Interviewer: The target is the bacterial chromosome partitioning protein ParB: MRQQYHFRKQEGDVFIWDVNRLLDQYQYLPQRAWRLSEISEIDENYWFELGGAQPSCRAISEHAKLINEADLTYPILLCSEGKIIDGMHRVCKALMRGDTHIQVKQIPDKLAPHFINIEAQDLAYD

The starting design is a 64-residue minibinder: SLADELRRYRSDDEFEAVIERAEARYGDSPEAQKLFKRLRNMYEDFRDNGMTGQFRDAALKLLR

Folding the sequences together gives this model.
């Protein structure tokens, strides 16, 4: 599985989670149908918020290709607050299909970050 | 140079072309193959997090 991290800015810090570790730790969570209308990050900038990426026509087209390629047989991963850790392209695909629900695993615990402020070149991507 | 090309690409397709040209130049080196795999993995992950500028900075540091 490709190495994947989730990043959040927290009051001047960058909190980082290894998504594969979370998926392994929570592999036995039941998946359940979740109303797309209850996923608040659909109405946020998400890909265009954290790192200054701009929603140019090129950037939007590139994300549209990834949305088209997304595989809805994999449940998305939500944190305890209902924010998306993994699966935003899958959420967008479900929206474009006109679905009302998406399959979700929600982590029940508040998550301490695996890393804080690790420079990008120092993260493992082997 | 690879570093110059990493500064200038503007799209996923242009990034892939940069890596493909580098692979053609250095193709049989095991160290280069590991670097190119790492760069592709980092690229995809940082793009999915909206961090394309931070990827570029990290990639350039890895070339030094």

Where do they meet?

Designer: Mainly along the binder's third helix, which faces target residues Arg2 to Phe7 and Ala120 to Tyr125. The binder also reaches the target around Leu50 and Glu62. All structures and outcomes here are a model's predictions, plausible but unmeasured.

Interviewer: Each trial alters the best design so far, the parent. What do p.Arg38Asp and p.Ala58Leu together do to binding?

Designer: Predicted binding becomes far weaker. Binder Arg38 originally hydrogen-bonds to the backbone of target Gln121 and Leu123, while binder Ala58 rests against target Ala120 and Gln121. The mutant cannot be placed reliably, so its contacts offer no explanation.

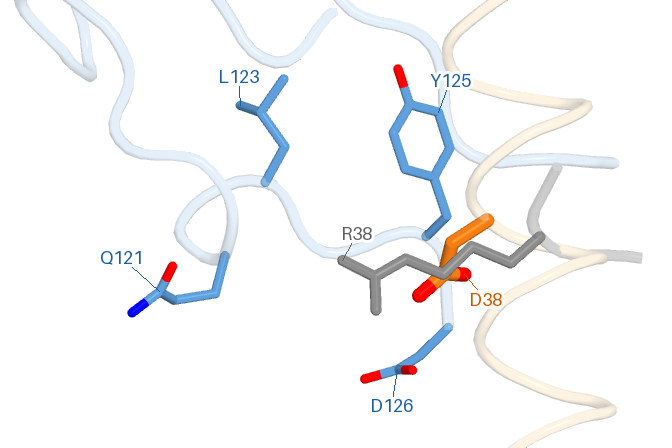
Binder p.Arg38Asp, old side chain gray and new orange, with target Gln121, Leu123, Tyr125 and Asp126 in blue. Throughout, dashed lines are the polar contacts of just the one model drawn; a bond that most other predictions lack is treated as absent in the text.

Interviewer: Does p.Asp48Asn reduce affinity?

Designer: No, predicted affinity seems steady, and the parent stays. A salt bridge to target Arg2 gives way to glancing contacts, suggesting that this charge pair is dispensable.

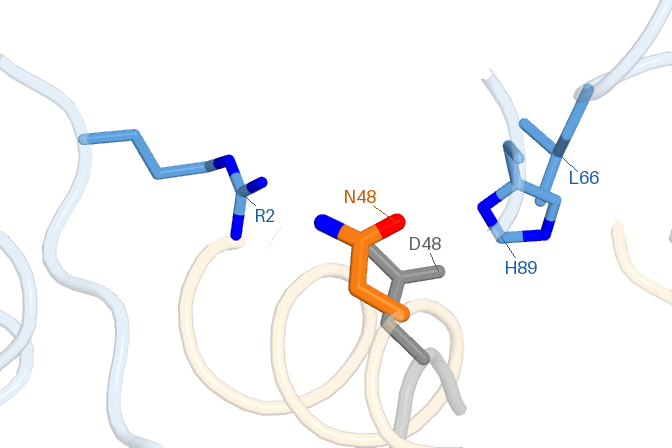
Binder p.Asp48Asn with target Arg2, Leu66 and His89.

Interviewer: Would the binder hold more firmly with p.Ser11Arg and p.Ala58Gln?

Designer: No, about as firmly in the model, so neither is kept. Binder Gln58 gains a hydrogen bond to the backbone of target Ala120, but binder Arg11, in a loop, finds no lasting partner, and binder Asp12 loses its bond to target Glu62. Gains and losses may cancel.

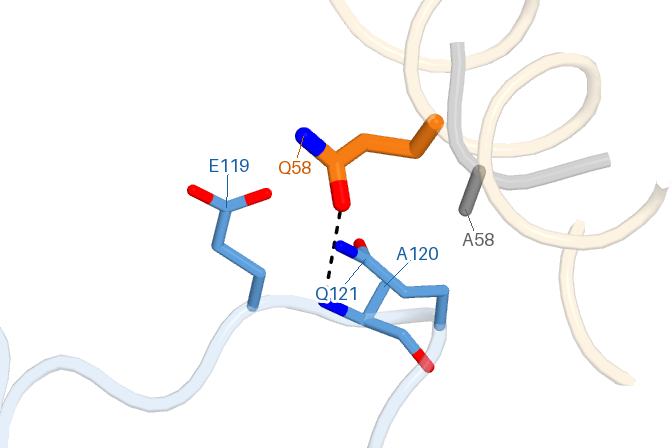
Binder p.Ala58Gln with target Glu119, Ala120 and Gln121.

Interviewer: What consequence does p.Arg38Glu have?

Designer: Essentially none for computed binding, and the parent stays. Glutamate loses both hydrogen bonds to the target backbone and only grazes target Tyr125, while binder Asn41 gains a bond to target Gln3, perhaps compensating. Negative charge here therefore seems insufficient to explain the first trial.

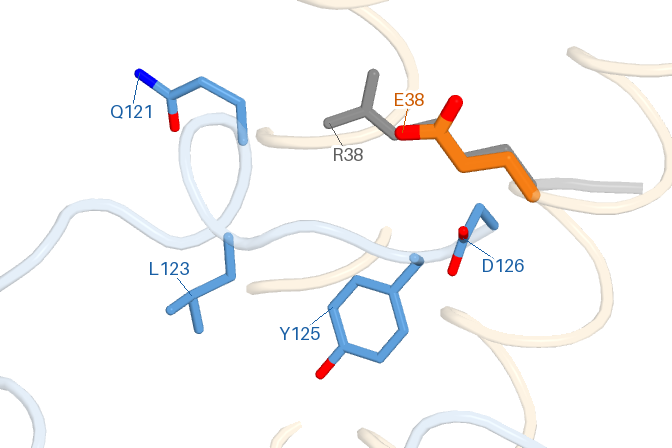
Binder p.Arg38Glu with target Gln121, Leu123 and Tyr125.

Interviewer: Does p.Phe46Tyr lower affinity?

Designer: Yes, predicted affinity falls, so it is dropped. Both rings lie against target Phe7, Ala120 and Tyr125. The contacts don't explain the loss, though an added hydroxyl may be awkward in this largely nonpolar patch.

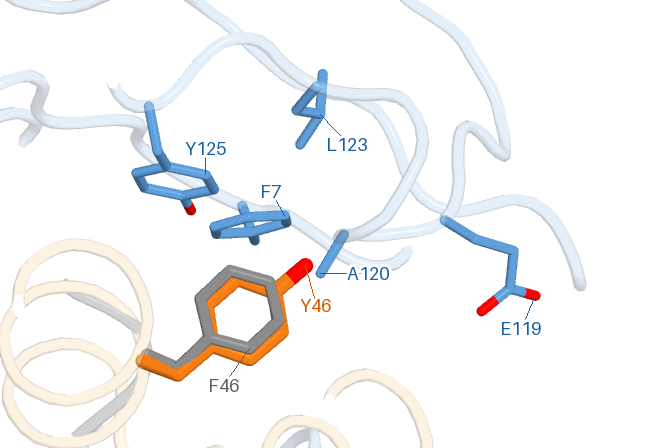
Binder p.Phe46Tyr with target Phe7, Ala120 and Tyr125.

Interviewer: Would p.Arg38Lys with p.Asn49Gln give a firmer hold?

Designer: Yes, a firmer one is predicted, and this becomes the parent. Binder Lys38 preserves arginine's contacts, and binder Gln49 still bonds to the backbone of target Tyr5, though it leaves target Phe7. The binder shifts, its Thr52 replacing its Asp12 at target Glu62. Neither mutation can be credited alone.

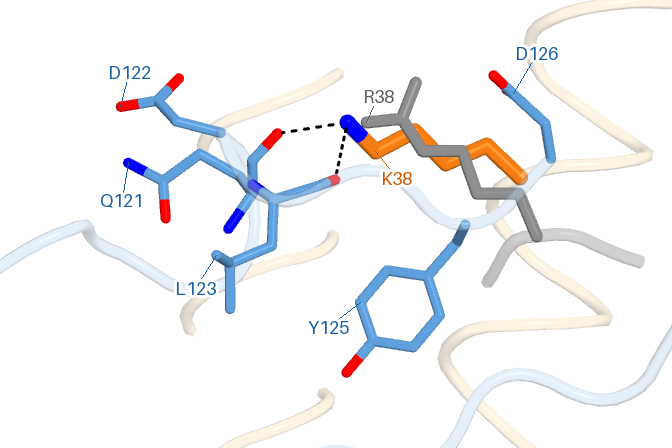
Binder p.Arg38Lys with target Gln121, Leu123 and Tyr125.

Interviewer: How do p.Arg10Asn and p.Lys38Met affect binding?

Designer: Modelled binding becomes much weaker, so both are discarded. Methionine touches target Tyr125 but cannot donate lysine's hydrogen bonds, and binder Asn10 has no stable contact where arginine sat near target Arg58. Since glutamate at 38 shed the same bonds harmlessly, their loss is at most a partial explanation.

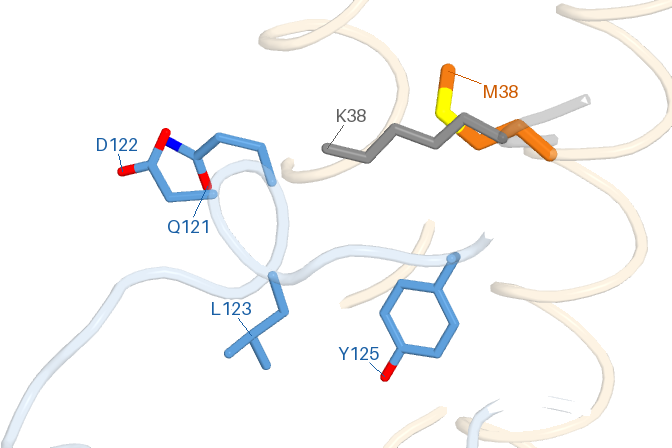
Binder p.Lys38Met with target Gln121, Leu123 and Tyr125.

Interviewer: Do p.Asp48Tyr and p.Ala58Leu reduce affinity?

Designer: Yes, predicted affinity drops sharply, and the parent stays. Binder Tyr48 trades the salt bridge with target Arg2 for contact with target Leu66 and His89, binder Leu58 meets target Ala120, and the binder moves. Leucine at 58 now features in two large losses, which makes it suspect without isolating it.

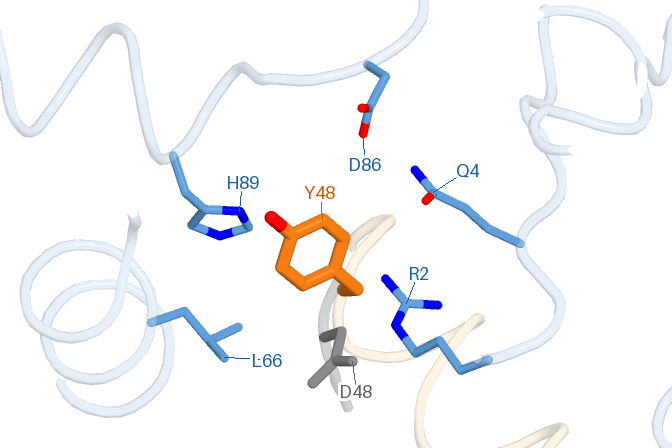
Binder p.Asp48Tyr with target Arg2, Leu66 and His89.

Interviewer: Would p.Glu44Leu and p.Gly53Ile tighten the hold?

Designer: Yes, the modelled hold is tighter, and both carry forward. Binder Leu44 lies against target Arg2, which the parent's glutamate only brushes. Binder Ile53, in the fourth helix, reaches target Ala53, where glycine offers nothing. Added nonpolar contact plausibly helps, through either mutation or both.

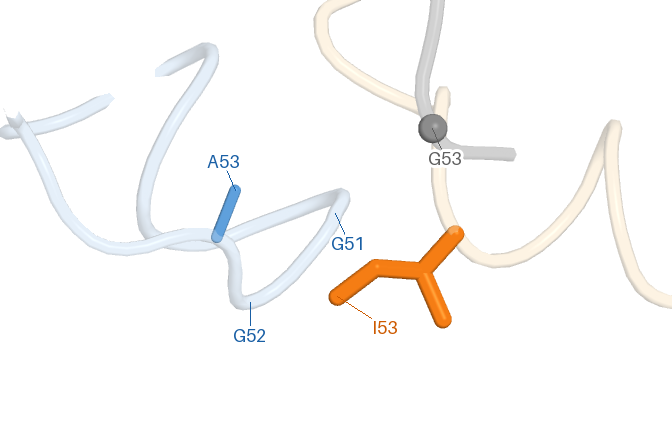
Binder p.Gly53Ile with target Gly51, Gly52 and Ala53.

Interviewer: What follows from p.Met42Leu with p.Gln49Glu?

Designer: Binding is predicted to weaken greatly, so neither stays. Binder Leu42 keeps contact with target Tyr125 and adds Ala120, but binder Glu49 loses the backbone bond to target Tyr5 and the contact with Phe7. Unlike an amide, a carboxylate cannot donate a hydrogen bond, which may be the problem.

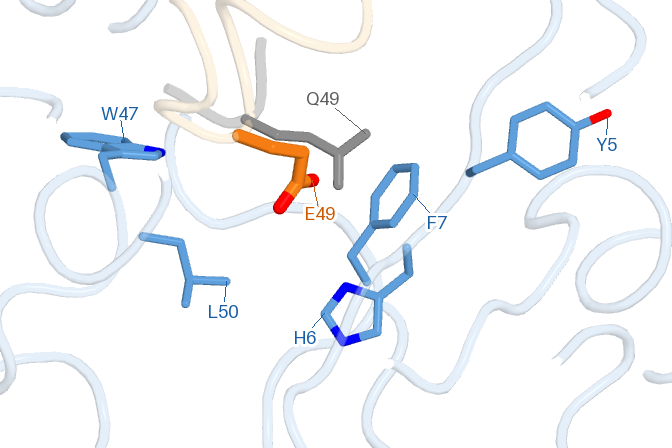
Binder p.Gln49Glu with target Tyr5, Phe7 and Trp47.

Interviewer: Does p.Phe46Leu cost affinity?

Designer: No, computed affinity rises, giving a new parent. Leucine retains only target Phe7 of the ring's three partners, but binder Lys37, Lys38 and Met42 gain packing against target Asp126, Gln121 and Ala120, respectively. A smaller hydrophobic side chain may let the helix settle better.

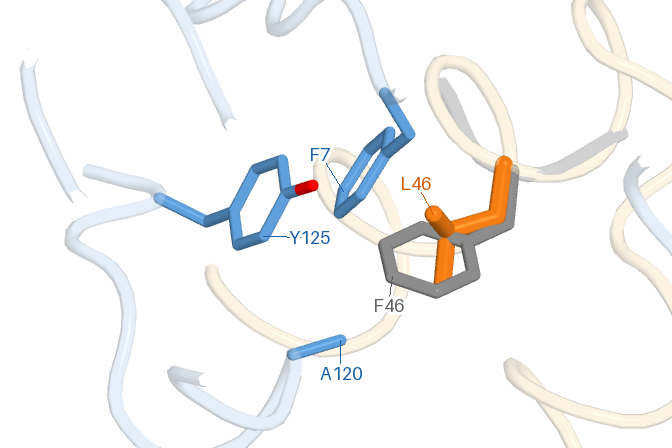
Binder p.Phe46Leu with target Phe7, Ala120 and Tyr125.

Interviewer: Would the binder grip harder with p.Gln33Arg?

Designer: No, the expected grip is about the same, and the parent stands. Neither side chain engages the target consistently.

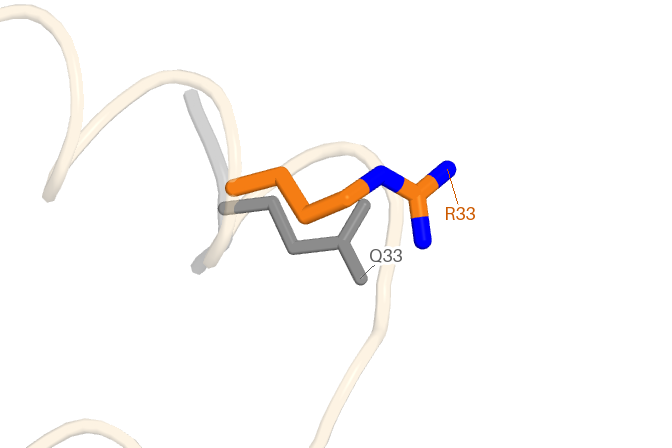
Binder p.Gln33Arg, with no target residue close enough to draw.

Interviewer: What effect do p.Arg25Glu and p.Phe36Leu have?

Designer: Predicted binding is essentially unchanged, so neither is adopted. Both positions lack steady target contact before and after. Elsewhere, binder Asp13 gains a salt bridge to target Lys65, without evident benefit.

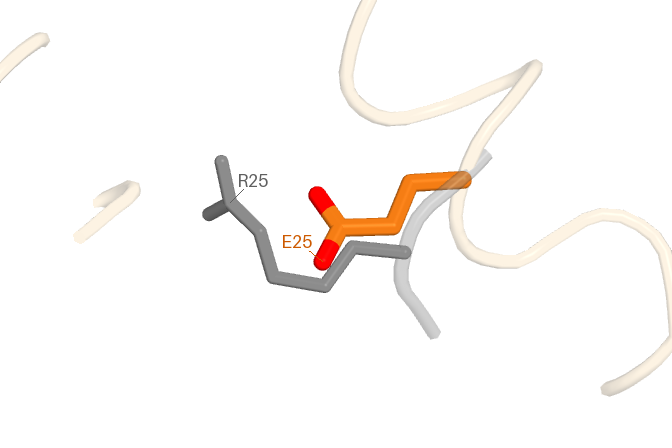
Binder p.Arg25Glu, with no target residue in drawing range.

Interviewer: Do p.Glu5Asp and p.Ala22Gly weaken affinity?

Designer: No, modelled affinity seems level, and the parent remains. These positions, in the binder's first and second helices, make no lasting target contact in either form.

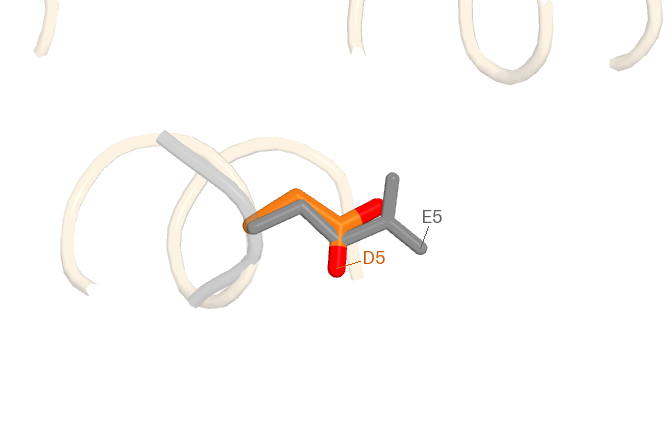
Binder p.Glu5Asp, with no target residue near enough to show.

Interviewer: Would p.Asp12Ser and p.Leu39Ile make the hold firmer?

Designer: No, it is predicted to be about as firm, so neither is retained. Binder Ser12 exchanges a salt bridge with target Lys65 for hydrogen bonds to target Glu62, apparently an even trade. Binder position 39 stays out of the interface.

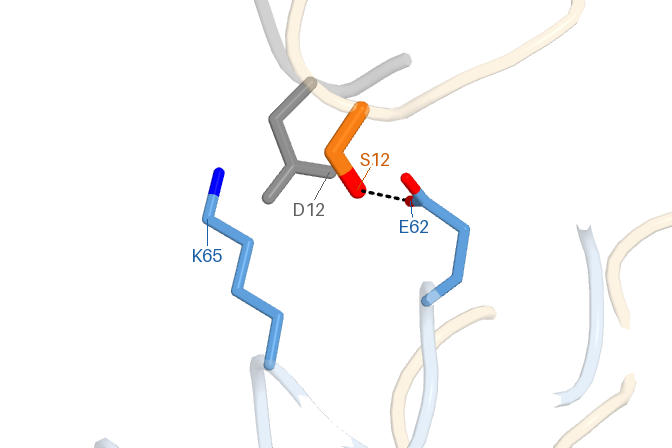
Binder p.Asp12Ser with target Glu62 and Lys65.

Interviewer: What does p.Asp45Glu do to binding?

Designer: Predicted binding becomes far weaker, and aspartate stays. Glutamate keeps the same partners, touching target Gln4 and hydrogen-bonding to target Tyr125 and the Tyr5 backbone. However, binder Lys37 and Arg47 lose packing against target Asp126 and Leu66, and binder Gln49 loses a bond to the backbone of target Phe7. The extra methylene may push these neighbours out of position.

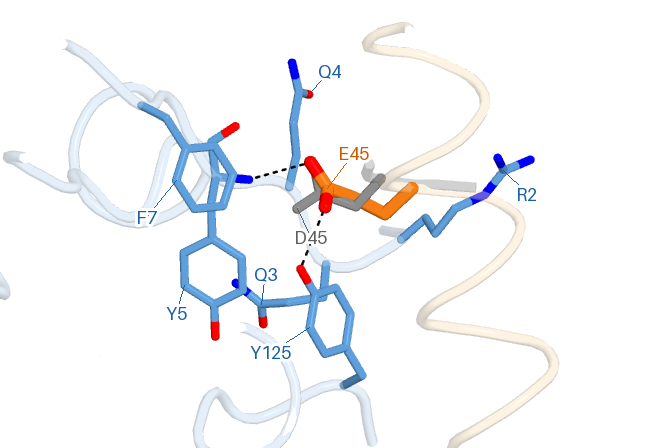
Binder p.Asp45Glu with target Gln4, Tyr5 and Tyr125.

Interviewer: Which design is best overall?

Designer: The one carrying p.Arg38Lys, p.Glu44Leu, p.Phe46Leu, p.Asn49Gln and p.Gly53Ile: SLADELRRYRSDDEFEAVIERAEARYGDSPEAQKLFKKLRNMYLDLRDQGMTIQFRDAALKLLR

It is predicted to bind far better than the starting design, with a confidently modelled interface.

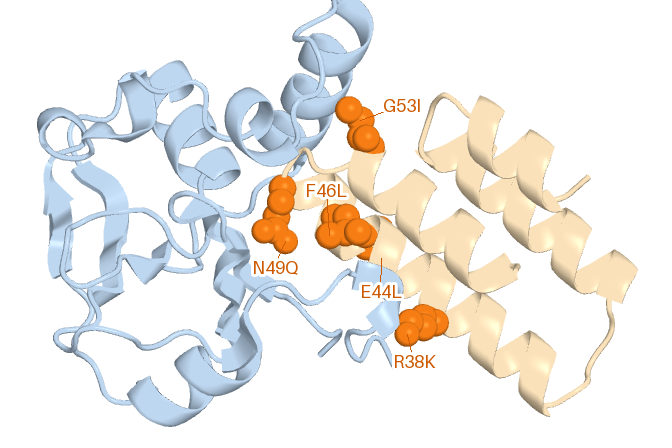
The final complex, target pale blue and binder pale orange, with side chains that differ from the start as orange spheres.

Interviewer: What does this target want from a binder?

Designer: The predictions favor a helix that hydrogen-bonds to the target's backbone while covering target Phe7 and Tyr125. On the binder, the clearest preferences are a short aspartate at 45 and leucine over an aromatic ring at 46. Lysine at 38 and glutamine at 49 supply backbone bonds, while leucine at 44 and isoleucine at 53 add nonpolar contact, though these four are supported only as pairs.

The predictions disfavor glutamate at binder position 45 and tyrosine at 46. Leucine at 58, glutamate at 49, methionine at 38 and tyrosine at 48 also warrant caution, although each appears only alongside another mutation. Changes away from the interface make little predicted difference.